# Editing a nanobody against an HNH endonuclease

This site on a Caudoviricetes HNH endonuclease posed a mixed chemical problem: hydrophobic side chains on strands, bordered by loops rich in glutamate. A binder had to cover the greasy surface without stranding carboxylates away from water. All structures and outcomes here were computed, not measured in an assay.

Target: MQEEQWVEVEGYPNYAVSSYGRVMNVNTGEELSLRDNGRGYMRVALSNEGRVRDFYVQQLVAQAFFGAFDAGEQIEWVNGDRSNNQLENLRLKKRSRQMLYDEYGYVEDQSKVRGERVRIVETGQVFRTARDCARHINGNFSAIYKCLRGDRNYHRGYSFEYYKEEAEAA

Starting nanobody: EVQLVESGGGLVQPGGSLRLSCAASGFTFRRYYMSWVRQAPGKGLEWIGRISSRGTTKYNPSLQSLVTISRDNSKNTLYLQMNSLRAEDTATYYCARDVLPKFSFDYWGQGTTVTVSS

The two are predicted to dock like this:
């Protein structure tokens, strides 16, 4: 068993995170209670200068002990127990790629896309935005929104739906 | 083999200033909290202050106006600047690796002696 090591949380000088996945207020010496988000991910609220922010404990541990992550890396629990944030149970792995199409048909890594996504029902193509979808079919994004809301059945011969991809494992 | 070696102690007149150094080796210095502790002759240990891996300091309130702790992670060196020294500041000064929580020091230096003569 390795000795427990404590590292100051970046931007939160009153707190430290340990290699055993514990979080402490360094001024009082008291360990903070961690909260399960309902799916096994442990969180803690930290404050600095009167501002409070929630952090996932695996992110605190990984940042403190692995440093900055490469783009496309994510945290994996070695034994699959997401509540076990000991350093020895964490590793970095490459993100899985999920492909999206833009208005020109180019493939893009989904992990870089934000906002509500739109799928063309007939083709299965997924676009980052209704605007991208409209450009792809040489159409009008207003008309696509009418289809999405149910006010219109088709635009340019296609039908549309909002697309939500289930989160990939972290 | 963790090693902590203090230096810079000596004789100083009241009102004077002194800068102590602590050279660290045998561990990843930049990752640890470090503390300064002193012991006056015939007295117990008195915590002076600590510094985080990122440079955040906390001091014993009774000494806060007299001391400044700093570190140079590129040189693995911890510093203690003391100003306006008085006879009661005569002590052996130790650097210690602070492994938290609450004043847990797993390795200590040999100490350097500061004498403030009136």
């Amino acid at each position: 068993m390795q000795e427990e090591q404590w590292v100051e949380v970046e931007g939160y000088p009153n707190y430290a995170v340990s290699s055993y996945g514990r979080v402490m207020n360094v001024n009082t010496g008291e360990e903070l209670s961690l909260r399960d988000n309902g799916r096994g991910y442990m969180r803690v609220a930290l404050s600095n200068e009167g501002r409070v922010r929630d952090f996932y404990v695996q992110q605190l541990v990984a940042q403190a002990f692995f440093g900055a992550f490469d783009a496309g890396e994510q945290i994996e629990w070695v034994n699959g127990d997401r509540s076990n944030n000991q350093l020895e149970n964490l590793r970095l792995k490459k993100r899985s790629r999920q492909m999206l199409y833009d208005e020109y048909g180019y493939v893009e890594d989904q992990s870089k896309v934000r906002g509500e996504r739109v799928r063309i029902v007939e083709t299965g193509q997924v676009f980052r935005t209704a605007r991208d979808c409209a450009r792809h079919i040489n159409g009008n994004f207003s008309a696509i929104y009418k289809c999405l809301r149910g006010d219109r059945n088709y635009h340019r011969g296609y039908s549309f739906e909002y697309y939500k991809e289930e989160a990939e494992a972290a | 083999e963790v090693q902590l070696v203090e230096s810079g102690g000596g004789l100083v007149q009241p009102g004077g200033s002194l800068r102590l150094s602590c050279a660290a080796s045998g561990f990843t210095f930049r990752r640890y909290y470090m503390s300064w502790v002193r012991q006056a002759p015939g007295k117990g240990l008195e915590w002076i202050g600590r510094i985080s891996s990122r440079g955040t300091t906390k001091y014993n309130p009774s000494l806060q106006s007299l001391v400044t702790i700093s570190r140079d992670n590129s040189k693995n060196t911890l510093y203690l600047q003391m100003n306006s020294l008085r006879a009661e500041d005569t002590a052996t000064y130790y650097c210690a690796r602070d492994v938290l929580p609450k004043f847990s020091f797993d390795y200590w230096g040999q100490g350097t002696t500061v004498t403030v003569s009136s």

Numbering runs sequentially along each chain. A script made each variant by editing the best design so far.

## Threonine 56 to glutamate, lysine 58 to phenylalanine

In the binder's CDR2, Thr56 hydrogen-bonded to target Glu8 and lay against Pro13, while Lys58 grazed target Asn27. Benchmarked against the start, this variant ranked far lower for predicted binding. No reliable pose emerged. A new carboxylate beside Glu8 was a plausible cause, though the edits were not separated.

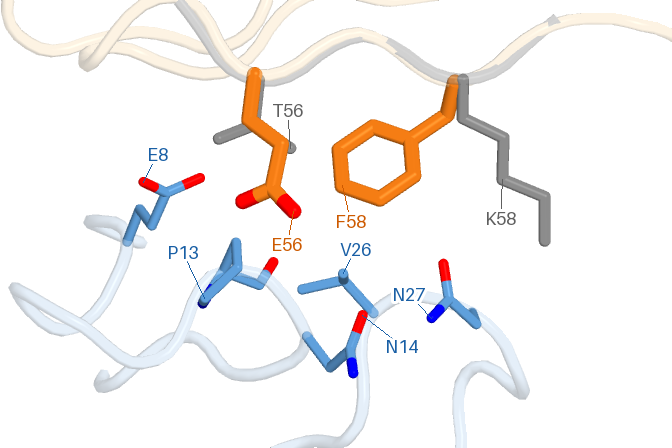
Threonine 56 to glutamate and lysine 58 to phenylalanine on the earlier pose, with old side chains gray, new ones orange, and target residues including Glu8, Pro13 and Asn27 blue. Each close-up shows one of several predicted models, with close polar atoms joined by dashes; only those that persist from model to model count as bonds in the text.

## Serine 53 to threonine

Ser53 in CDR2 only brushed target Val7 and Glu8. Honestly, the threonine variant looked like an improvement in the predictions, and it was kept. Thr53 packed against Val7 and hydrogen-bonded to the Glu8 backbone, probably helped by its extra methyl group. Binder Arg54 traded its own bond to that backbone for a salt bridge with target Glu10.

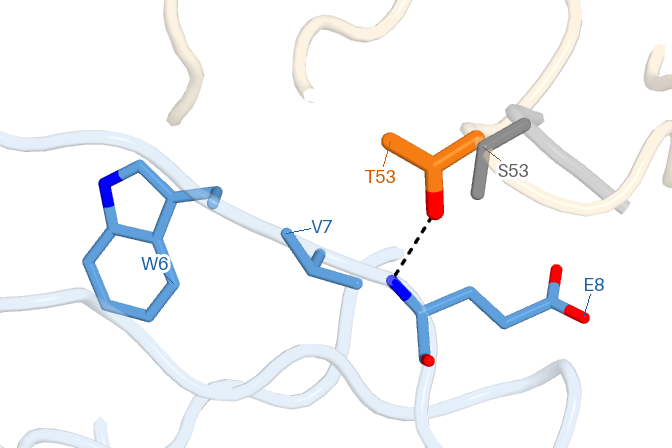
Serine 53 to threonine, beside target Trp6, Val7 and Glu8.

## Phenylalanine 103 to arginine, serine 104 to glycine

Neither CDR3 residue had a lasting target contact. Modelling placed the pair above the best design so far, and both edits were carried forward. Arg103 rested on target Met24, despite positive Arg22 nearby. Binder Leu100 and Pro101 reached target Val26, the proline leaving Met24, and binder Lys102 formed a salt bridge with target Glu30. The loop apparently resettled, through either edit or both.

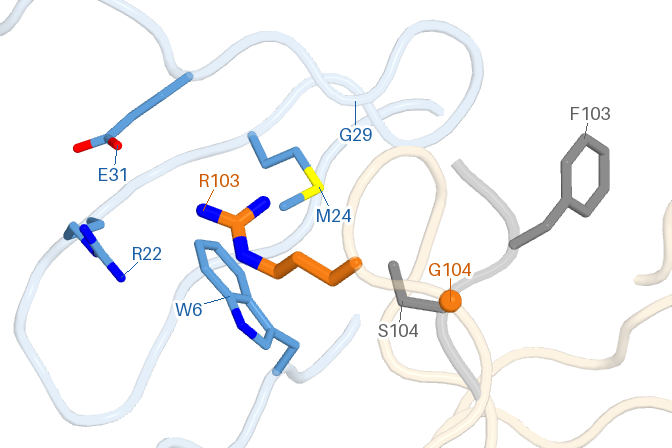
Phenylalanine 103 to arginine and serine 104 to glycine near target Arg22 and Met24, with the old binder on the new pose.

## Tyrosine 33 to leucine, threonine 56 to glutamate

Tyr33 in CDR1 covered target Trp6, Val7, Glu8, Ala16 and Val26, and binder Thr56 hydrogen-bonded to Glu8. Per the calculations, this pair appeared to compromise binding severely. The variant had no dependable pose, perhaps from losing the ring, placing an acid against Glu8, or both.

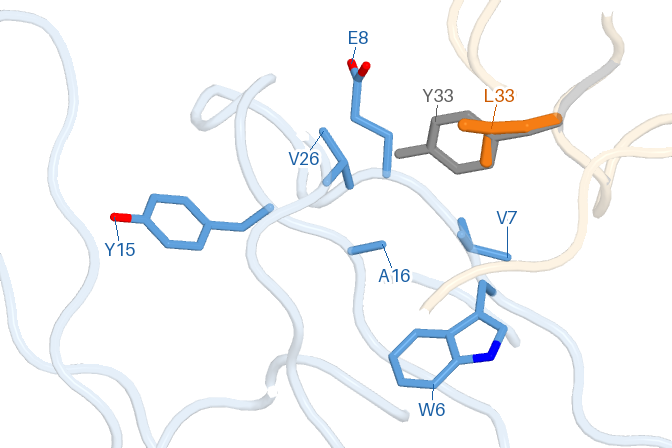
Tyrosine 33 to leucine on the earlier pose, near target Trp6, Ala16 and Val26.

## Threonine 53 to lysine

Binder Thr53 sat against target Val7 and the Glu8 backbone. The lysine variant was predicted to perform far worse than the best design so far, and could not be placed with confidence. Even on an acidic surface, this spot probably lacked room for a long positive side chain.

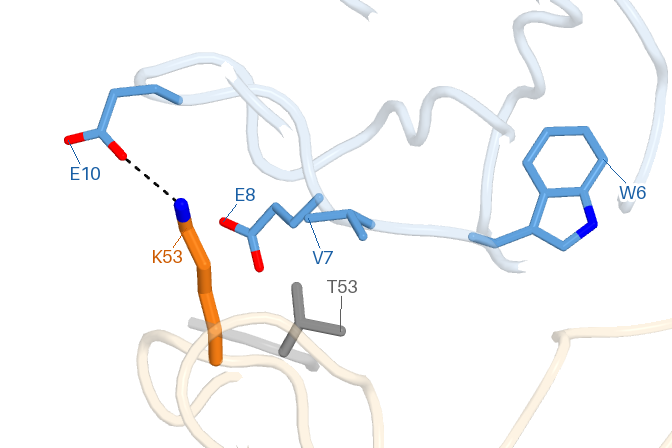
Threonine 53 to lysine, near target Val7, Glu8 and Glu10.

## Serine 52 to aspartate, arginine 103 to phenylalanine

Ser52 in CDR2 hydrogen-bonded to target Glu8, and binder Arg103 touched target Met24. The computed verdict: probably a much worse binder. No convincing pose remained. Aspartate likely repelled Glu8, although losing the arginine may also have mattered.

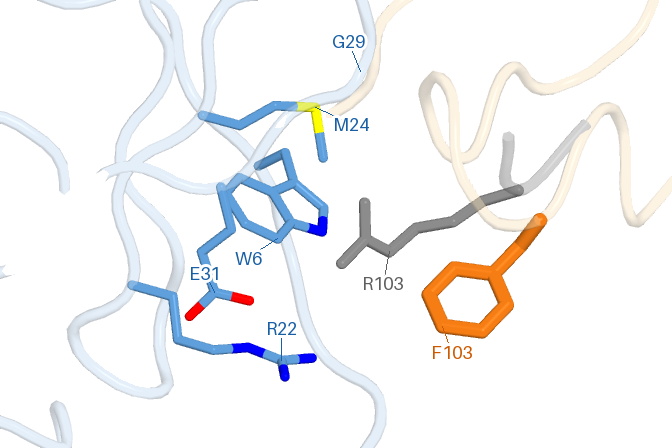
Arginine 103 to phenylalanine on the earlier pose, near target Trp6, Arg22 and Met24.

## Threonine 53 to serine, tyrosine 107 to leucine

Binder Thr53 engaged target Val7 and the Glu8 backbone, while Tyr107 in CDR3 skimmed target Glu3. Compared with the best design so far, this variant ranked far lower for predicted binding. Ser53 kept the backbone bond but lost Val7, and binder Arg54 swapped target Glu10 for the Glu8 backbone again. That fitted a role for threonine's methyl, though Leu107, which made no stable contact, could have shared the blame.

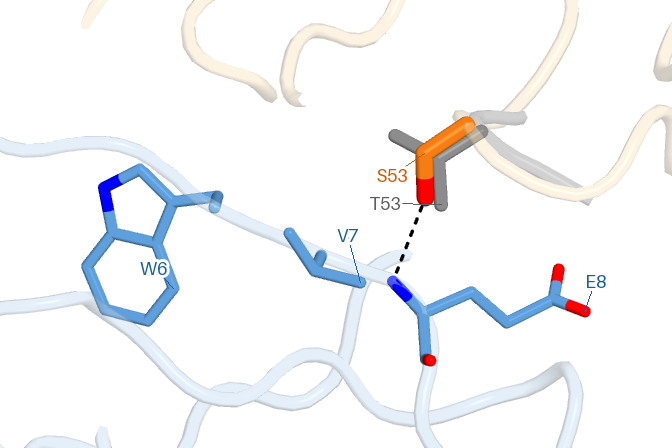
Threonine 53 to serine, beside target Trp6, Val7 and Glu8.

## Aspartate 106 to histidine

Asp106 in CDR3 lay close to another negative charge, target Glu3. Frankly, the histidine variant looked like a step backward in the model. His106 found no steady partner, and binder Arg31 lost its packing against target Val7. The local contacts did not explain why removing an apparent repulsion hurt.

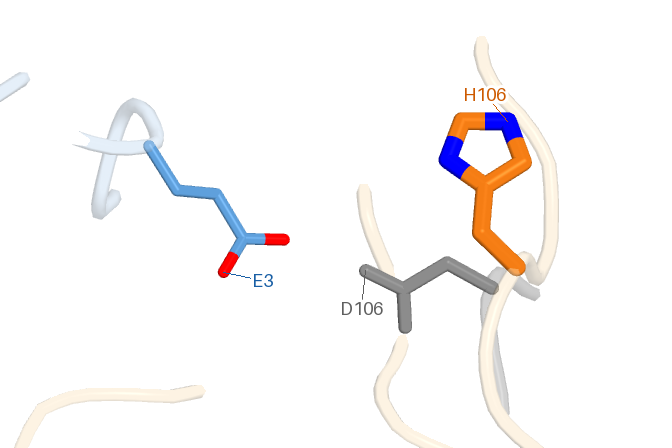
Aspartate 106 to histidine, near target Glu3.

## Arginine 54 to tyrosine

Arg54 in CDR2 lay along target Glu8 and Glu10, forming a salt bridge with the latter. The prediction put tyrosine below the best design so far. Its ring still touched both glutamates, which suggested that the missing charge was the cost.

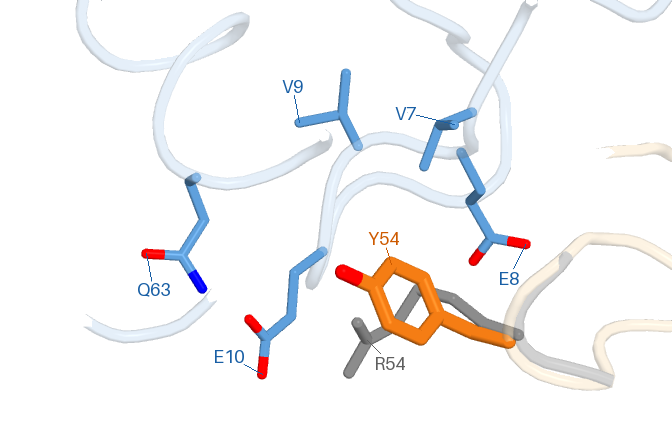
Arginine 54 to tyrosine, beside target Glu8 and Glu10.

## Arginine 54 to asparagine

The same arginine, paired with target Glu10, next became a short amide. By the calculations, this appeared to weaken binding. Asn54 touched and hydrogen-bonded to target Glu8 but missed Glu10, and binder Tyr32 lost its bond to target Glu3. A neutral hydrogen bond seemed a poor substitute for the ion pair.

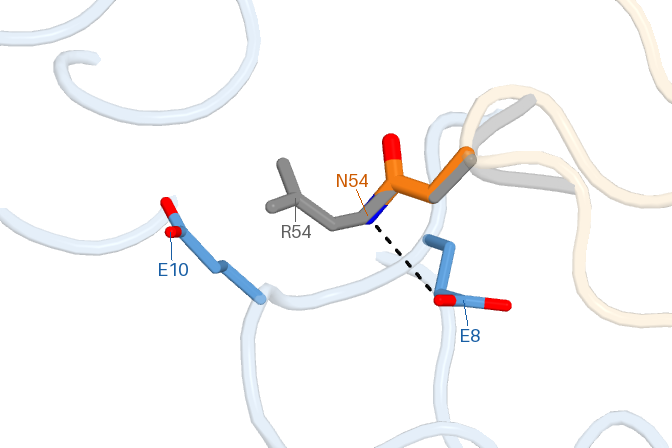
Arginine 54 to asparagine, beside target Glu8 and Glu10.

## Tyrosine 32 to leucine, arginine 54 to threonine

Tyr32 in CDR1 hydrogen-bonded to target Glu3 and leaned on Gln5, while binder Arg54 paired with target Glu10. In the model, this variant performed far worse than the best design so far. It gave no trustworthy pose, possibly because two glutamates lost partners at once.

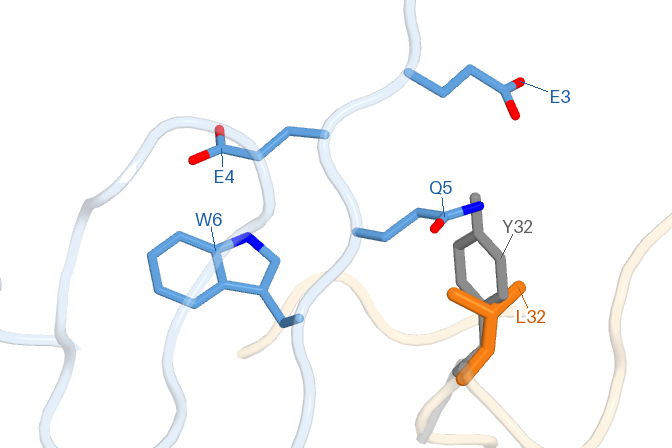
Tyrosine 32 to leucine, near target Glu3 and Gln5.

## Tyrosine 33 to valine, arginine 54 to lysine

Binder Tyr33 covered the patch around target Trp6, and binder Arg54 spanned target Glu8 and Glu10. The prediction read: probably a far weaker binder. No pose was reliable. Since lysine kept the charge, the lost ring was the likelier cause, but neither edit was tested alone.

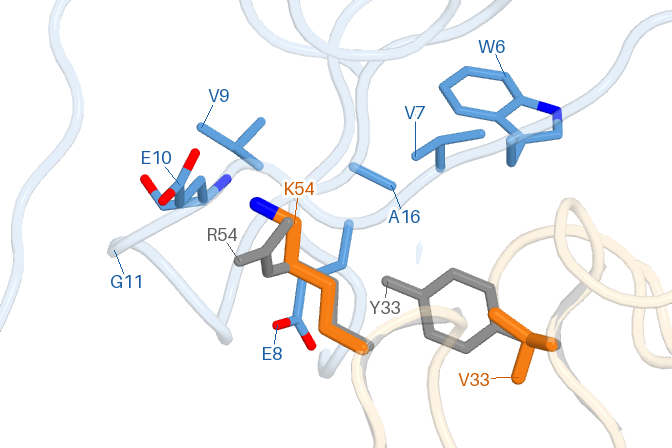
Tyrosine 33 to valine and arginine 54 to lysine on the earlier pose, near target Trp6, Glu8 and Glu10.

## Proline 101 to asparagine, arginine 103 to methionine

In CDR3, Pro101 rested on target Val26 and Arg103 on target Met24. Set against the best design so far, the variant ranked far lower for predicted binding. Asn101 made only glancing contacts and Met103 no steady ones. Binder Leu100 lost Val26 and Lys102 lost its salt bridge, suggesting a displaced loop, although binder Arg50 gained a hydrogen bond to target Asn27.

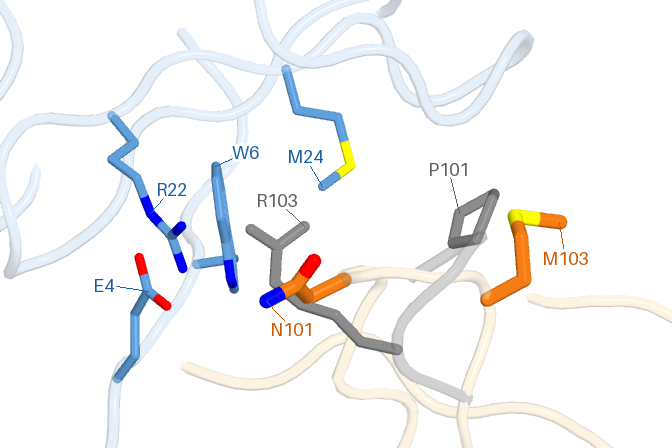
Proline 101 to asparagine and arginine 103 to methionine near target Trp6 and Met24, with the old binder on the new pose.

## Lysine 102 to phenylalanine

Binder Lys102 touched target Gly29 and paired with Glu30. This variant looked like a step backward in the predictions. Phe102 lay against target Thr28 and Gly29, binder Arg103 gained a salt bridge with target Glu31, and binder Tyr32 lost its bond to target Glu3. This polar target loop may have suited a bulky hydrophobe poorly.

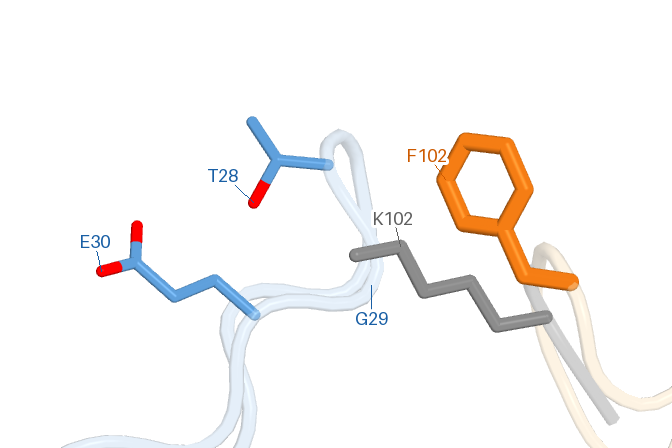
Lysine 102 to phenylalanine, beside target Thr28, Gly29 and Glu30.

## Arginine 31 to tyrosine, lysine 102 to asparagine

Arg31 in CDR1 packed against target Gln5, Val7 and Phe65, hydrogen-bonding to Gln5 and the Phe65 backbone. Binder Lys102 paired with target Glu30. Modelling placed the variant about level with the best design so far, and it was not kept. Tyr31 retained everything but the Gln5 bond. Asn102 bonded to the backbone of target Thr28 and Gly29, and binder Arg103 paired with target Glu31, perhaps offsetting the lost salt bridge.

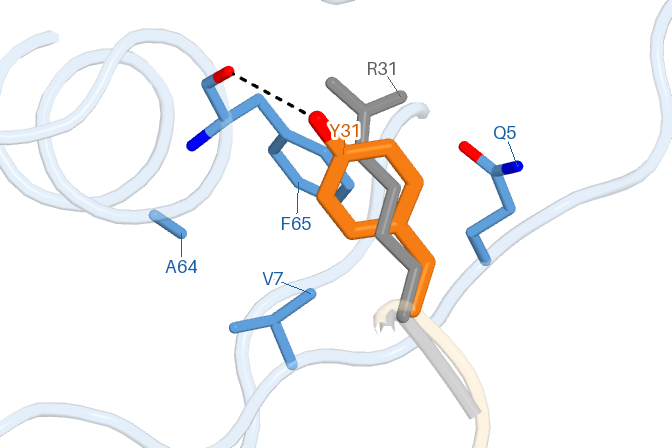
Arginine 31 to tyrosine, beside target Gln5, Val7 and Phe65.

## Tyrosine 33 to phenylalanine, phenylalanine 105 to tyrosine

Binder Tyr33 covered the patch containing target Trp6, Ala16 and Val26, while Phe105 in CDR3 had no consistent contact. Per the calculations, the pair appeared to boost binding, and both edits were kept. Phe33 touched the same residues and Tyr105 remained unengaged, so the contacts did not explain the gain. Removing a hydroxyl from a largely hydrophobic patch was one possibility.

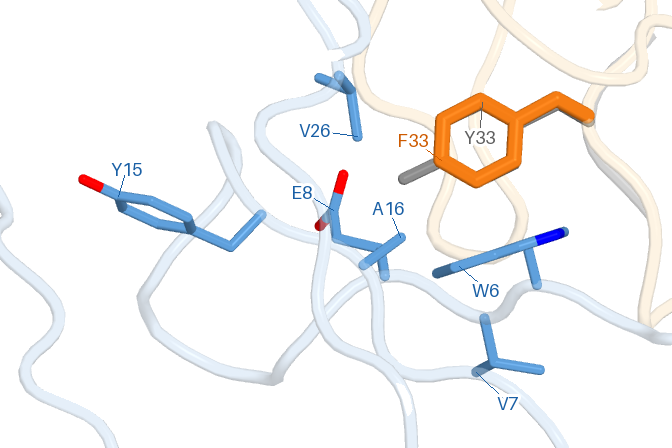
Tyrosine 33 to phenylalanine, beside target Trp6, Ala16 and Val26.

## Proline 101 to asparagine

Binder Pro101 now nestled against target Val26, Thr28 and Gly29. Asparagine alone was predicted to perform far worse than the best design so far. Asn101 merely brushed target Met24, while binder Leu100 lost Val26 and binder Arg103 lost Met24. Proline's rigid ring probably held its neighbours in place.

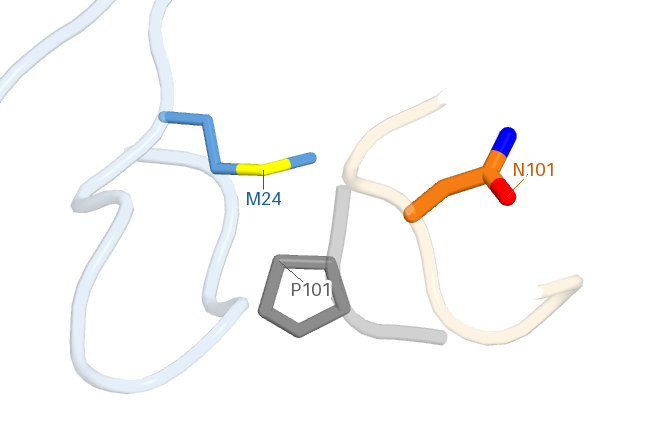
Proline 101 to asparagine near target Met24, with the old binder on the new pose.

## Phenylalanine 33 to tyrosine, proline 101 to leucine

Binder Phe33 covered the hydrophobic patch, and Pro101 met the target loop around Val26. The computed call: probably a much poorer binder. Tyr33 lacked contact with target Val7 and Glu8, and Leu101 shifted to target Trp6 and Met24. Binder Lys58, Leu100 and Lys102 lost contacts with that loop. Since tyrosine had been tolerated earlier, losing proline was the likelier cause.

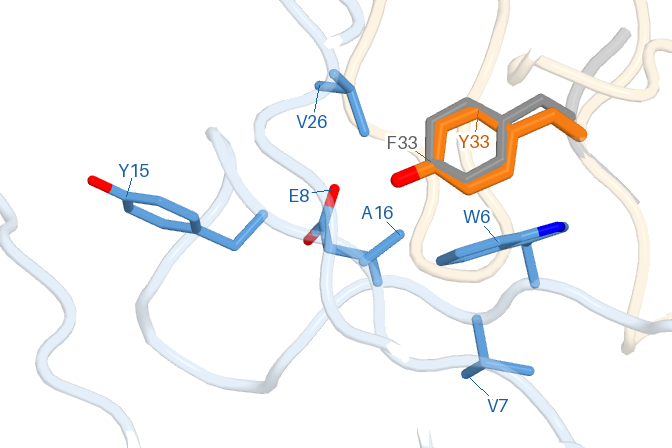
Phenylalanine 33 to tyrosine, beside target Trp6, Ala16 and Val26.

## What this target wants from a binder

The best design overall carried Phe33, Thr53, Arg103, Gly104 and Tyr105, and ranked far above the start for predicted binding.

Final nanobody: EVQLVESGGGLVQPGGSLRLSCAASGFTFRRYFMSWVRQAPGKGLEWIGRISTRGTTKYNPSLQSLVTISRDNSKNTLYLQMNSLRAEDTATYYCARDVLPKRGYDYWGQGTTVTVSS

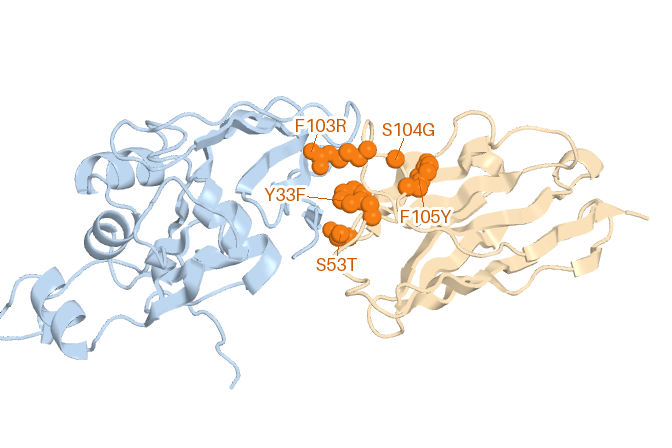
The final complex, with the target pale blue, the binder pale orange and side chains that differ from the start as orange spheres.

The predictions favored an aromatic ring at binder position 33 and a Leu100–Pro101 segment, together covering target Trp6, Ala16, Met24 and Val26. Compact threonine suited position 53, against target Val7. Around that core, they favored hydrogen-bond donors and positive charges facing the target's glutamates: Ser52 and Thr56 for Glu8, Arg54 for Glu10, Tyr32 and Arg97 for Glu3, and, in the final model, Arg103 for Glu4. Arg103 with Gly104, and Phe33 with Tyr105, earned their places only as pairs. Binder positions 31 and 102 tolerated tyrosine and asparagine together.

The predictions disfavored replacing binder Pro101 or Arg54, as well as lysine at 53, phenylalanine at 102 and histidine at 106. Acids at 52 or 56 and smaller aliphatic residues at 32 or 33 also looked worth avoiding, though that evidence came entirely from paired edits.